The target is a Comamonadaceae protein of the bacteriophage lambda head decoration protein D family, possibly a single domain of it. The site is a patch of short hydrophobic strands and glycine-rich loops with a few charged residues, and the binder is a nanobody. Every structure and effect described here comes from comparing computed models of the complex, not from measurement.

Target sequence: MSTWRIGPEVAFAQLEATIARADAGSGRARVRLHTTARPTTIAGAAGGTPQAEIVLAKPCASIVNGALVWHAEDAGGALVMVAGVPRWGVWIGASGIVVSEGSVTDADHVGDFRVVGGTTPEGDDSPLLLAGGLVVLAASALT

Starting nanobody: DVQLQASGGGSVQAGGSLRLSCVASQNIERFLFMGWYRQVPGSQRERVALIAGTITIYAGSVEGRFTISRDNAKNSIYLQMNNLKPEDSAVYYCRAESARPYWGQGTQVTVSS

The two are predicted to dock like this:
Amino acid sequence: MSTWRIGPEVAFAQLEATIARADAGSGRARVRLHTTARPTTIAGAAGGTPQAEIVLAKPCASIVNGALVWHAEDAGGALVMVAGVPRWGVWIGASGIVVSEGSVTDADHVGDFRVVGGTTPEGDDSPLLLAGGLVVLAASALT
Amino acid sequence: DVQLQASGGGSVQAGGSLRLSCVASQNIERFLFMGWYRQVPGSQRERVALIAGTITIYAGSVEGRFTISRDNAKNSIYLQMNNLKPEDSAVYYCRAESARPYWGQGTQVTVSS
């Protein structure tokens, strides 16, 4: 198992490069939310019917004080297509590549993707989203 | 460097109403969300209401009684609190989040029976 640690200037540069790669192509980057079990491989993260798809602008995100601030194309929120509690999310680049996948929580918890759009059930840290409702993506600390 | 100033707290009898205000030092359209939290001494700060884009969310204990609203021209959010109960007594804090959370100073709400 690797024990490398990355210096902050290099981590920042890597994140800038990640954003640039995510924006490469004619399409738009997006974050998809899923209610299913989290995939065991990054290759599996591209499949399945998403609960919601948050389409991003270009640039798809900015780095502010070490956090990713997402730039949703529709700041009012993205449509929730499938009811349920999101269990994982995936950042898909403009060209269709998988950039990263991670956990999902509400904005009061520290998931990889943090969302606002519903009420978190007792004993959970991710909100129940309703079909036909809207969801907004809060800042992420991806490094 | 975002400053939030909450006001409008006070004492009221059960069944009464109060309106809290929170004024931001920056254009509030820049925040991903804003909201109100409350805290009773000895307890964790709890979410009361959030506003994000076109979405409003309420704690179950206040739904139907409290209304969060936003006035972009005044860089403010509000919490209209109706039919207040002694259980609503707490210090109320406003929150705004962009890259990180910003918190206002609390405003005390006291509801007597």

Residues are numbered sequentially along each chain, not by an antibody scheme. In the starting model, CDR1 and CDR2 cover the target's Val116, its Leu134 to Ala139 stretch and the loop at Gly76. The binder's framework residues Tyr37 and Arg47, with Arg95 and Glu97 of CDR3, face a charged patch formed by the target's Asp106, Asp108 and Arg114.

The first step is F33I in CDR1, where the phenylalanine rests on the target's Ala107, Val116 and Ala138. Carrying F33I, the binder is predicted to bind better than the starting design, and the replacement is kept. Ile33 gives up Ala107 but holds the others, while the binder's Thr54 settles against target Gly76 and its Ile55 against target Val116. The smaller side chain may let CDR2 sit closer.

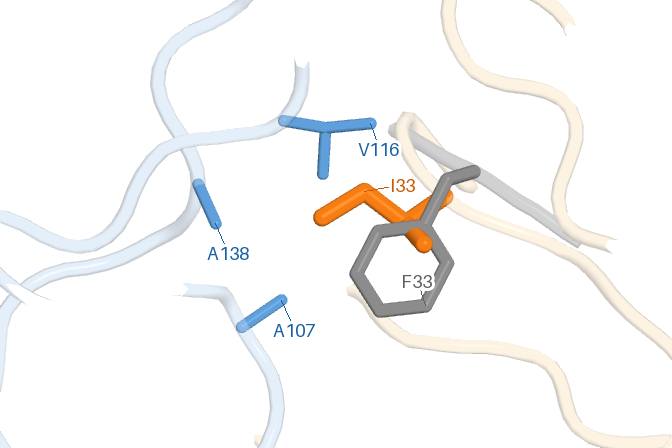
F33I beside target Ala107, Val116 and Ala138, with the old side chain gray, the new one orange and the target's residues blue. These views use one predicted model apiece and draw its polar contacts as dashes; a bond that most other predictions lack is treated as absent in the text.

Next come A52W and G53Q together in CDR2. Ala52 lies against the target's Val116 and Val136, and Gly53 only grazes its Ala75, Gly76 and Val136. When introduced into this binder, the pair severely impairs predicted binding and is dropped. The variant cannot be placed on the target with confidence. There is probably too little room for the added bulk, though neither replacement can be blamed alone.

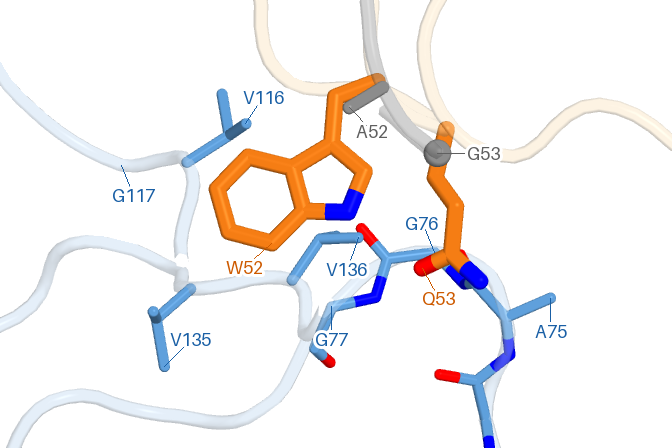
A52W and G53Q laid onto the earlier design's pose, near target Ala75, Gly76, Val116 and Val136.

I55L changes the CDR2 residue that nestles among the target's Val116, Gly117, Leu134, Val135 and Val136. For the binder carrying I55L, the modelled association is strongly disfavored relative to the best design so far, so Ile55 stays. No reliable binding orientation emerges. Leucine matches isoleucine in size and hydrophobicity but branches one carbon farther out, which suggests that this hollow is sensitive to shape.

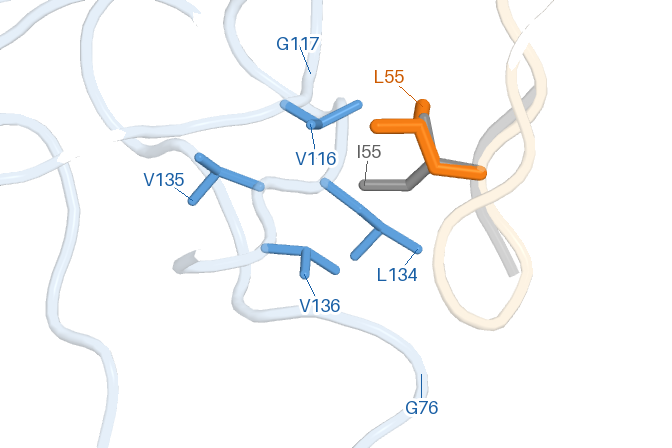
I55L laid onto the earlier design's pose, among target Val116, Gly117 and Leu134 to Val136.

T54R replaces a CDR2 threonine that leans on the target's Gly76 and hydrogen-bonds to its backbone through both main chain and side chain. Predicted affinity following T54R turns out higher, and the replacement is carried forward. Arg54 loses the side-chain hydrogen bond, keeps the other contacts with Gly76 and reaches target Leu134. Its long aliphatic stem plausibly covers hydrophobic surface that threonine is too short to reach.

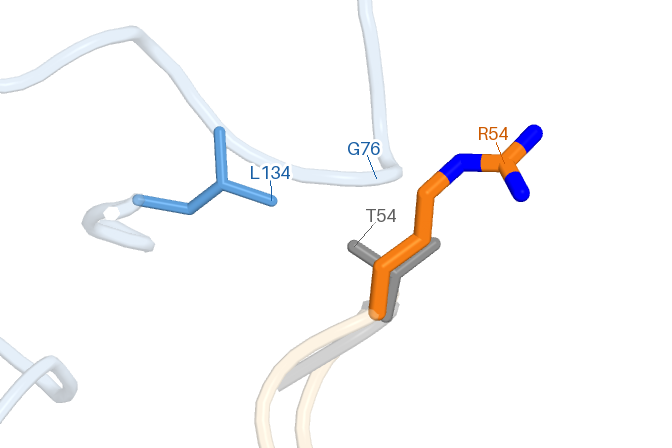
T54R with target Gly76 and Leu134.

In CDR3, A99S adds a hydroxyl to an alanine that touches the target's Val64. Carrying A99S, the binder is expected to bind much like the best design so far, which keeps Ala99. The serine still meets Val64 and adds a hydrogen bond to target Asn65. Such a bond may do little more than replace those that both groups make with water.

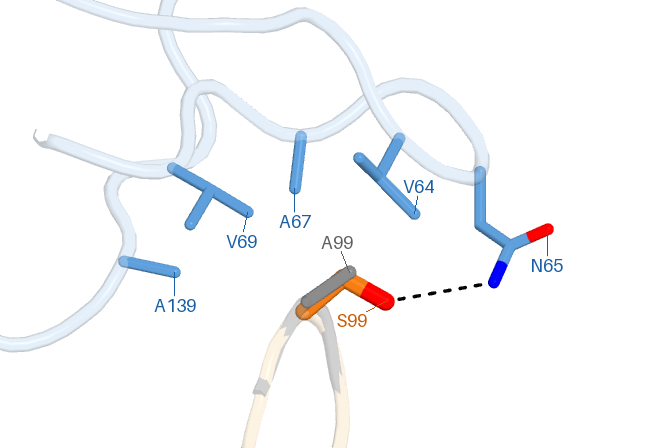
A99S near target Val64, Asn65, Ala67, Val69 and Ala139.

Y58P alters a CDR2 tyrosine that only brushes the target's Thr119. In the model, this replacement impairs binding, and it is not kept. Pro58 has no stable contact with the target. Elsewhere, binder Leu32 gains contact with target Ala139, while binder Tyr37 stops packing against target Asp108. Proline restricts the backbone and lacks an amide hydrogen, so the cost probably comes from a change in the nanobody's own shape.

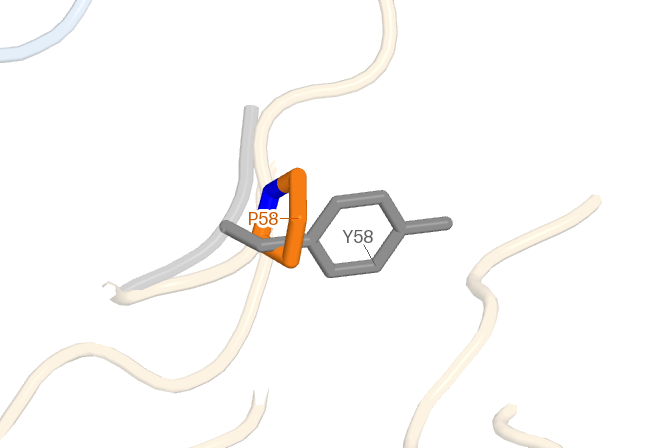
Y58P, with no target residue close enough to be drawn.

I55V shortens the isoleucine that sits between the target's Val116, Gly117 and Leu134 to Val136. For the binder carrying I55V, the computed association is on par with the best design so far, and Ile55 remains. Val55 touches only Val116 and Leu134 on the target, yet that appears to suffice. Unlike leucine, valine shares isoleucine's branch at the beta carbon, which may matter more here than length.

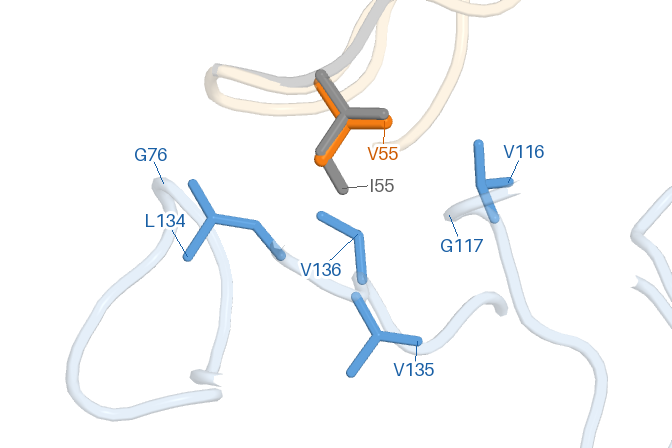
I55V among target Val116, Gly117 and Leu134 to Val136.

The next step combines L32S in CDR1 with S98Y in CDR3. Leu32 rests on the target's Ala138, and Ser98 makes only glancing contact with its Val69 and Ala139. Computed affinity following these replacements turns out higher, and both are kept. Tyr98 lies across target Val64 and Val69, Ser32 just skims target Val136 and Ala138, and binder Arg95 gains a hydrogen bond to the backbone of target Ala107. An aromatic ring covering the valines is a plausible source of the gain, but this step does not separate the two replacements.

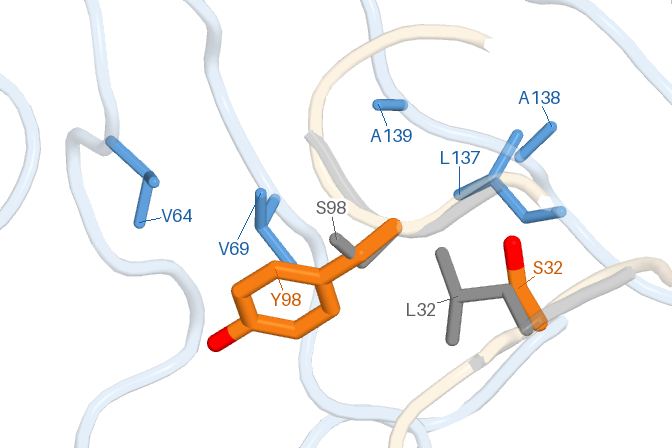
L32S and S98Y with target Val64, Val69 and Leu137 to Ala139.

I55N puts an amide where the isoleucine meets the target's Val116, Gly117 and Leu134 to Val136. Carrying I55N, the binder is predicted to bind far worse than the best design so far, and the replacement is discarded. Asn55 touches target Leu134 and hydrogen-bonds to its backbone, but the remaining contacts disappear. A polar side chain without a beta branch seems a poor match for this nonpolar hollow, even with a hydrogen bond to offer.

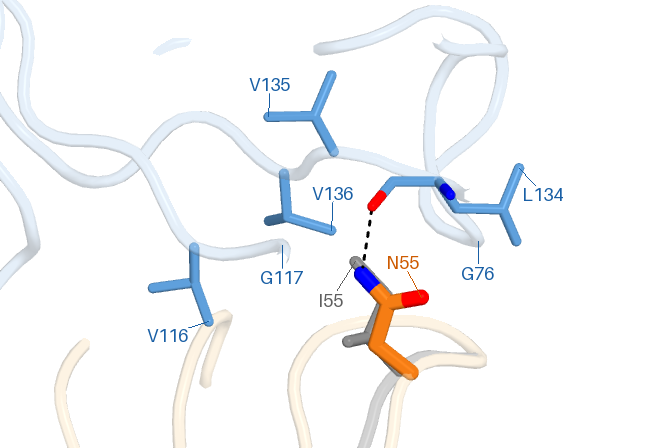
I55N among target Val116, Gly117 and Leu134 to Val136.

S32I revisits the CDR1 serine, which lightly touches the target's Val136 and Ala138. When introduced into this binder, S32I improves modelled binding, and it is carried forward. Ile32 itself only grazes target Val136, Leu137 and Ala138, and the neighboring Ile33 loses its packing on Ala138. A hydrophobic side chain may suit these surroundings, but the contacts do not explain the gain.

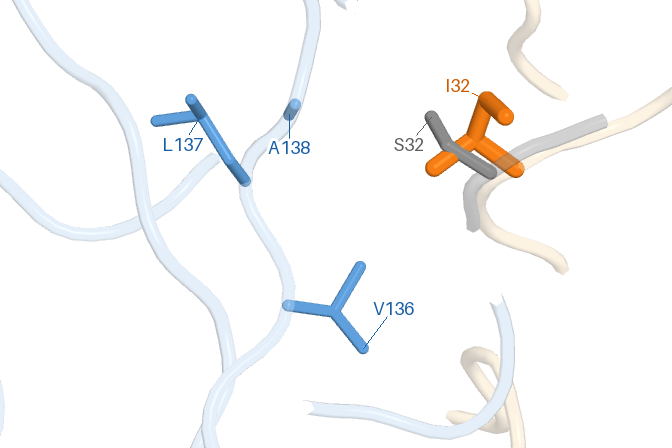
S32I beside target Val136, Leu137 and Ala138.

I57L changes a CDR2 residue that lies over the target's Gly117 and Gly118. With I57L, the predicted association is about level with the best design so far, so Ile57 is retained. Leu57 keeps both glycine contacts and adds target Val116. This flat stretch of backbone seems less selective about branching than the hollow around binder position 55.

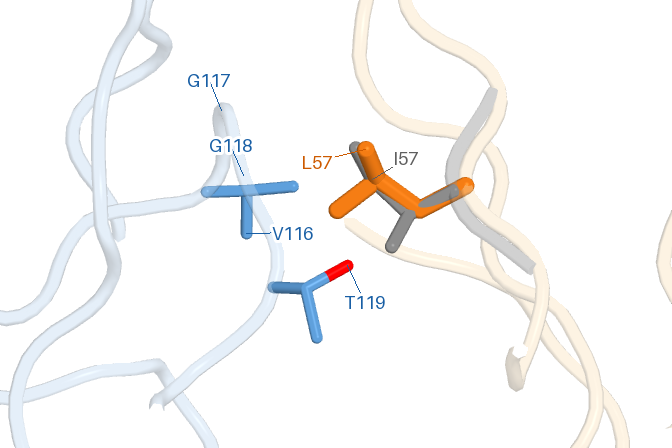
I57L over target Val116, Gly117, Gly118 and Thr119.

R54K exchanges one positive side chain for another. At this stage Arg54 forms a salt bridge with the target's Asp74, besides its backbone hydrogen bond to Gly76 and its packing on Gly76 and Leu134. Predicted affinity following R54K is essentially unchanged, and Arg54 stays. Lys54 keeps everything except the salt bridge, while binder Arg47 gains one with target Asp106. The long stem that lysine and arginine share may count for more than the pairing with Asp74, although the new bridge could also be compensating.

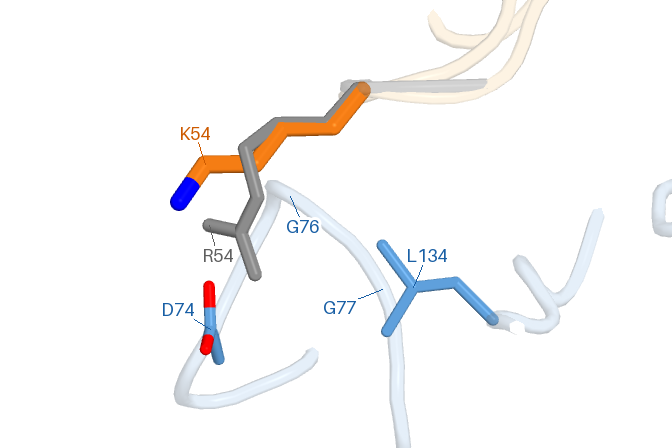
R54K with target Asp74, Gly76, Gly77 and Leu134.

I57F and Y98T are then made together, changing the isoleucine over the target's Gly117 and Gly118 and the tyrosine on its Val64 and Val69. Carrying both, the binder is expected to bind far worse than the best design so far, and neither is kept. Phe57 shifts to target Gly118 and Thr119, binder Ile55 loses target Gly117, and Thr98 leaves the valines for a faint contact with target Ala139. Uncovering the valines and unsettling CDR2 could each contribute.

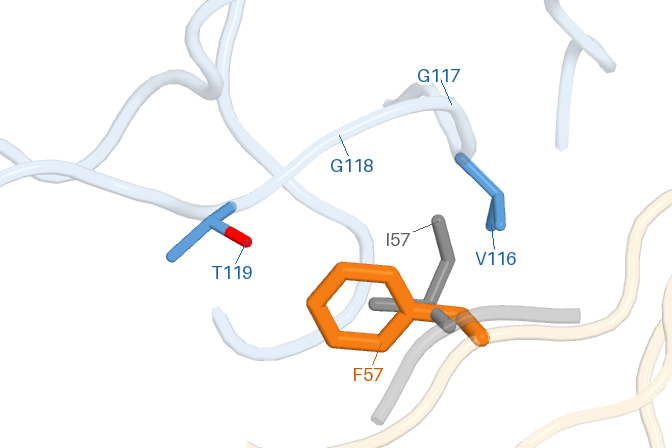
I57F over target Val116, Gly117, Gly118 and Thr119.

R95P replaces the CDR3 arginine that forms a salt bridge with the target's Asp108 and hydrogen-bonds to the backbone of its Ala107, close to the like charge of its Arg114. When introduced into this binder, R95P greatly impairs predicted binding and is rejected. The model no longer settles on a dependable placement. The loss of those polar contacts, distortion of the base of CDR3 by proline, or both may be responsible.

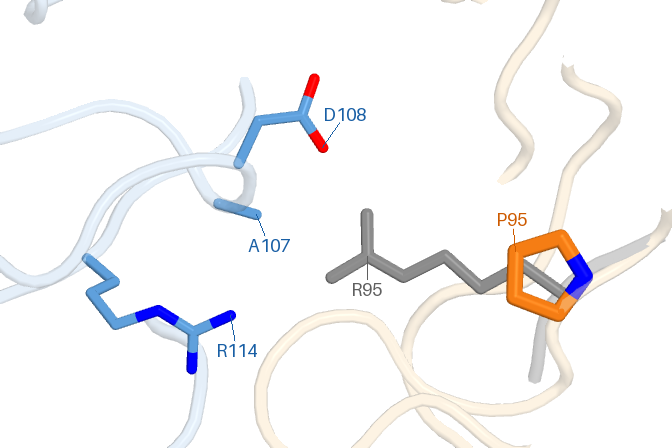
R95P laid onto the earlier design's pose, near target Ala107, Asp108 and Arg114.

G53K adds a long side chain to the CDR2 glycine that skims the target's Ala75, Gly76 and Val136. For the binder carrying G53K, the modelled association is disfavored relative to the best design so far, and Gly53 stays. Lys53 presses on Gly76, but binder Ala52 loses target Val136, and binder Arg54 loses both its salt bridge to Asp74 and its backbone bond to Gly76. Glycine probably allows a close approach or a turn on which its neighbors depend, which would also fit the earlier result with A52W and G53Q.

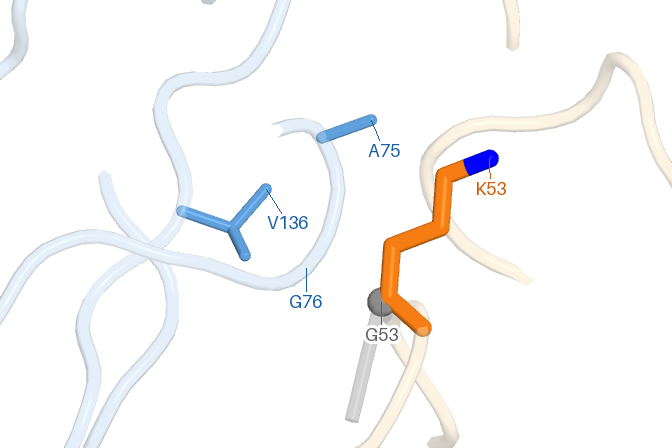
G53K beside target Ala75, Gly76 and Val136.

L50F enlarges a CDR2 leucine that is in marginal contact with the target's Val116. Computed affinity following L50F turns out lower, and Leu50 is retained. Phe50 does pack against Val116, so the contacts do not account for the loss, though the ring may crowd its surroundings.

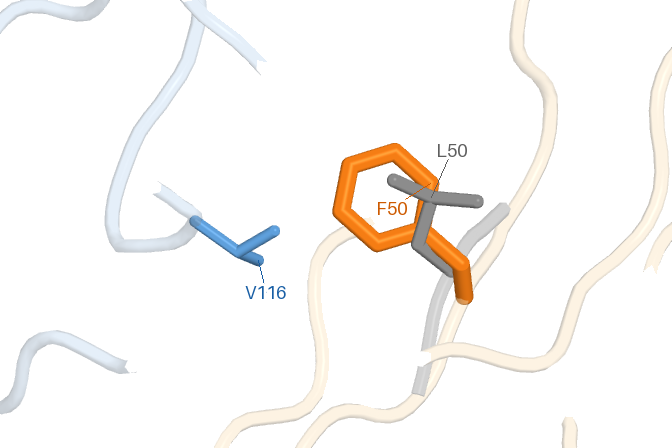
L50F next to target Val116.

The best design overall is the one reached with S32I. It differs from the start by L32I, F33I, T54R and S98Y, is predicted to bind far better, and has a confidently modelled interface.

Final nanobody: DVQLQASGGGSVQAGGSLRLSCVASQNIERFIIMGWYRQVPGSQRERVALIAGRITIYAGSVEGRFTISRDNAKNSIYLQMNNLKPEDSAVYYCRAEYARPYWGQGTQVTVSS

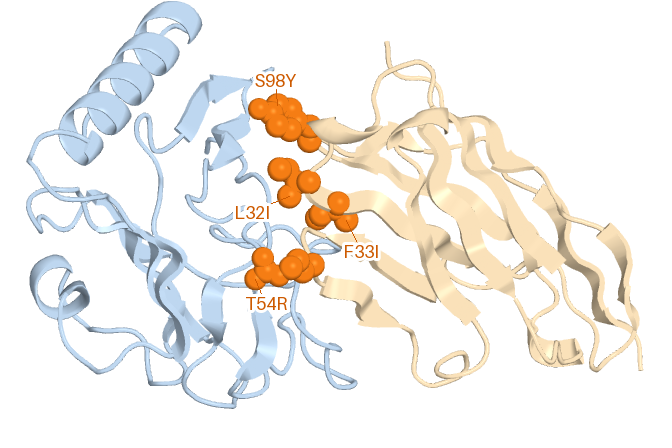
The whole final complex, with the target pale blue, the binder pale orange and the side chains that differ from the start as orange spheres.

The predictions favor a binder that covers the target's Val116 and Leu134 to Ala138 with compact hydrophobic side chains. Binder position 55 is central and wants a beta-branched, nonpolar residue, either isoleucine or valine. Isoleucine is preferred over phenylalanine at 33 and over serine at 32, while 57 accepts isoleucine or leucine. The CDR2 turn fares best with small residues at 52 and 53, followed by arginine or lysine at 54, which bonds through its backbone to target Gly76 and reaches target Leu134. The favored designs also lay Tyr98 across the target's Val64 and Val69, gather Tyr37, Arg47 and Arg95 around its Asp108, and pair Glu97 with its Arg114.

In the binder, the predictions argue against leucine or asparagine at 55, added bulk at 50 or in the turn at 52 and 53, proline at 58 or 95, and the combination of Phe57 with Thr98. They do not reward a new contact for its own sake, least of all when it comes at the expense of the close fit of CDR2.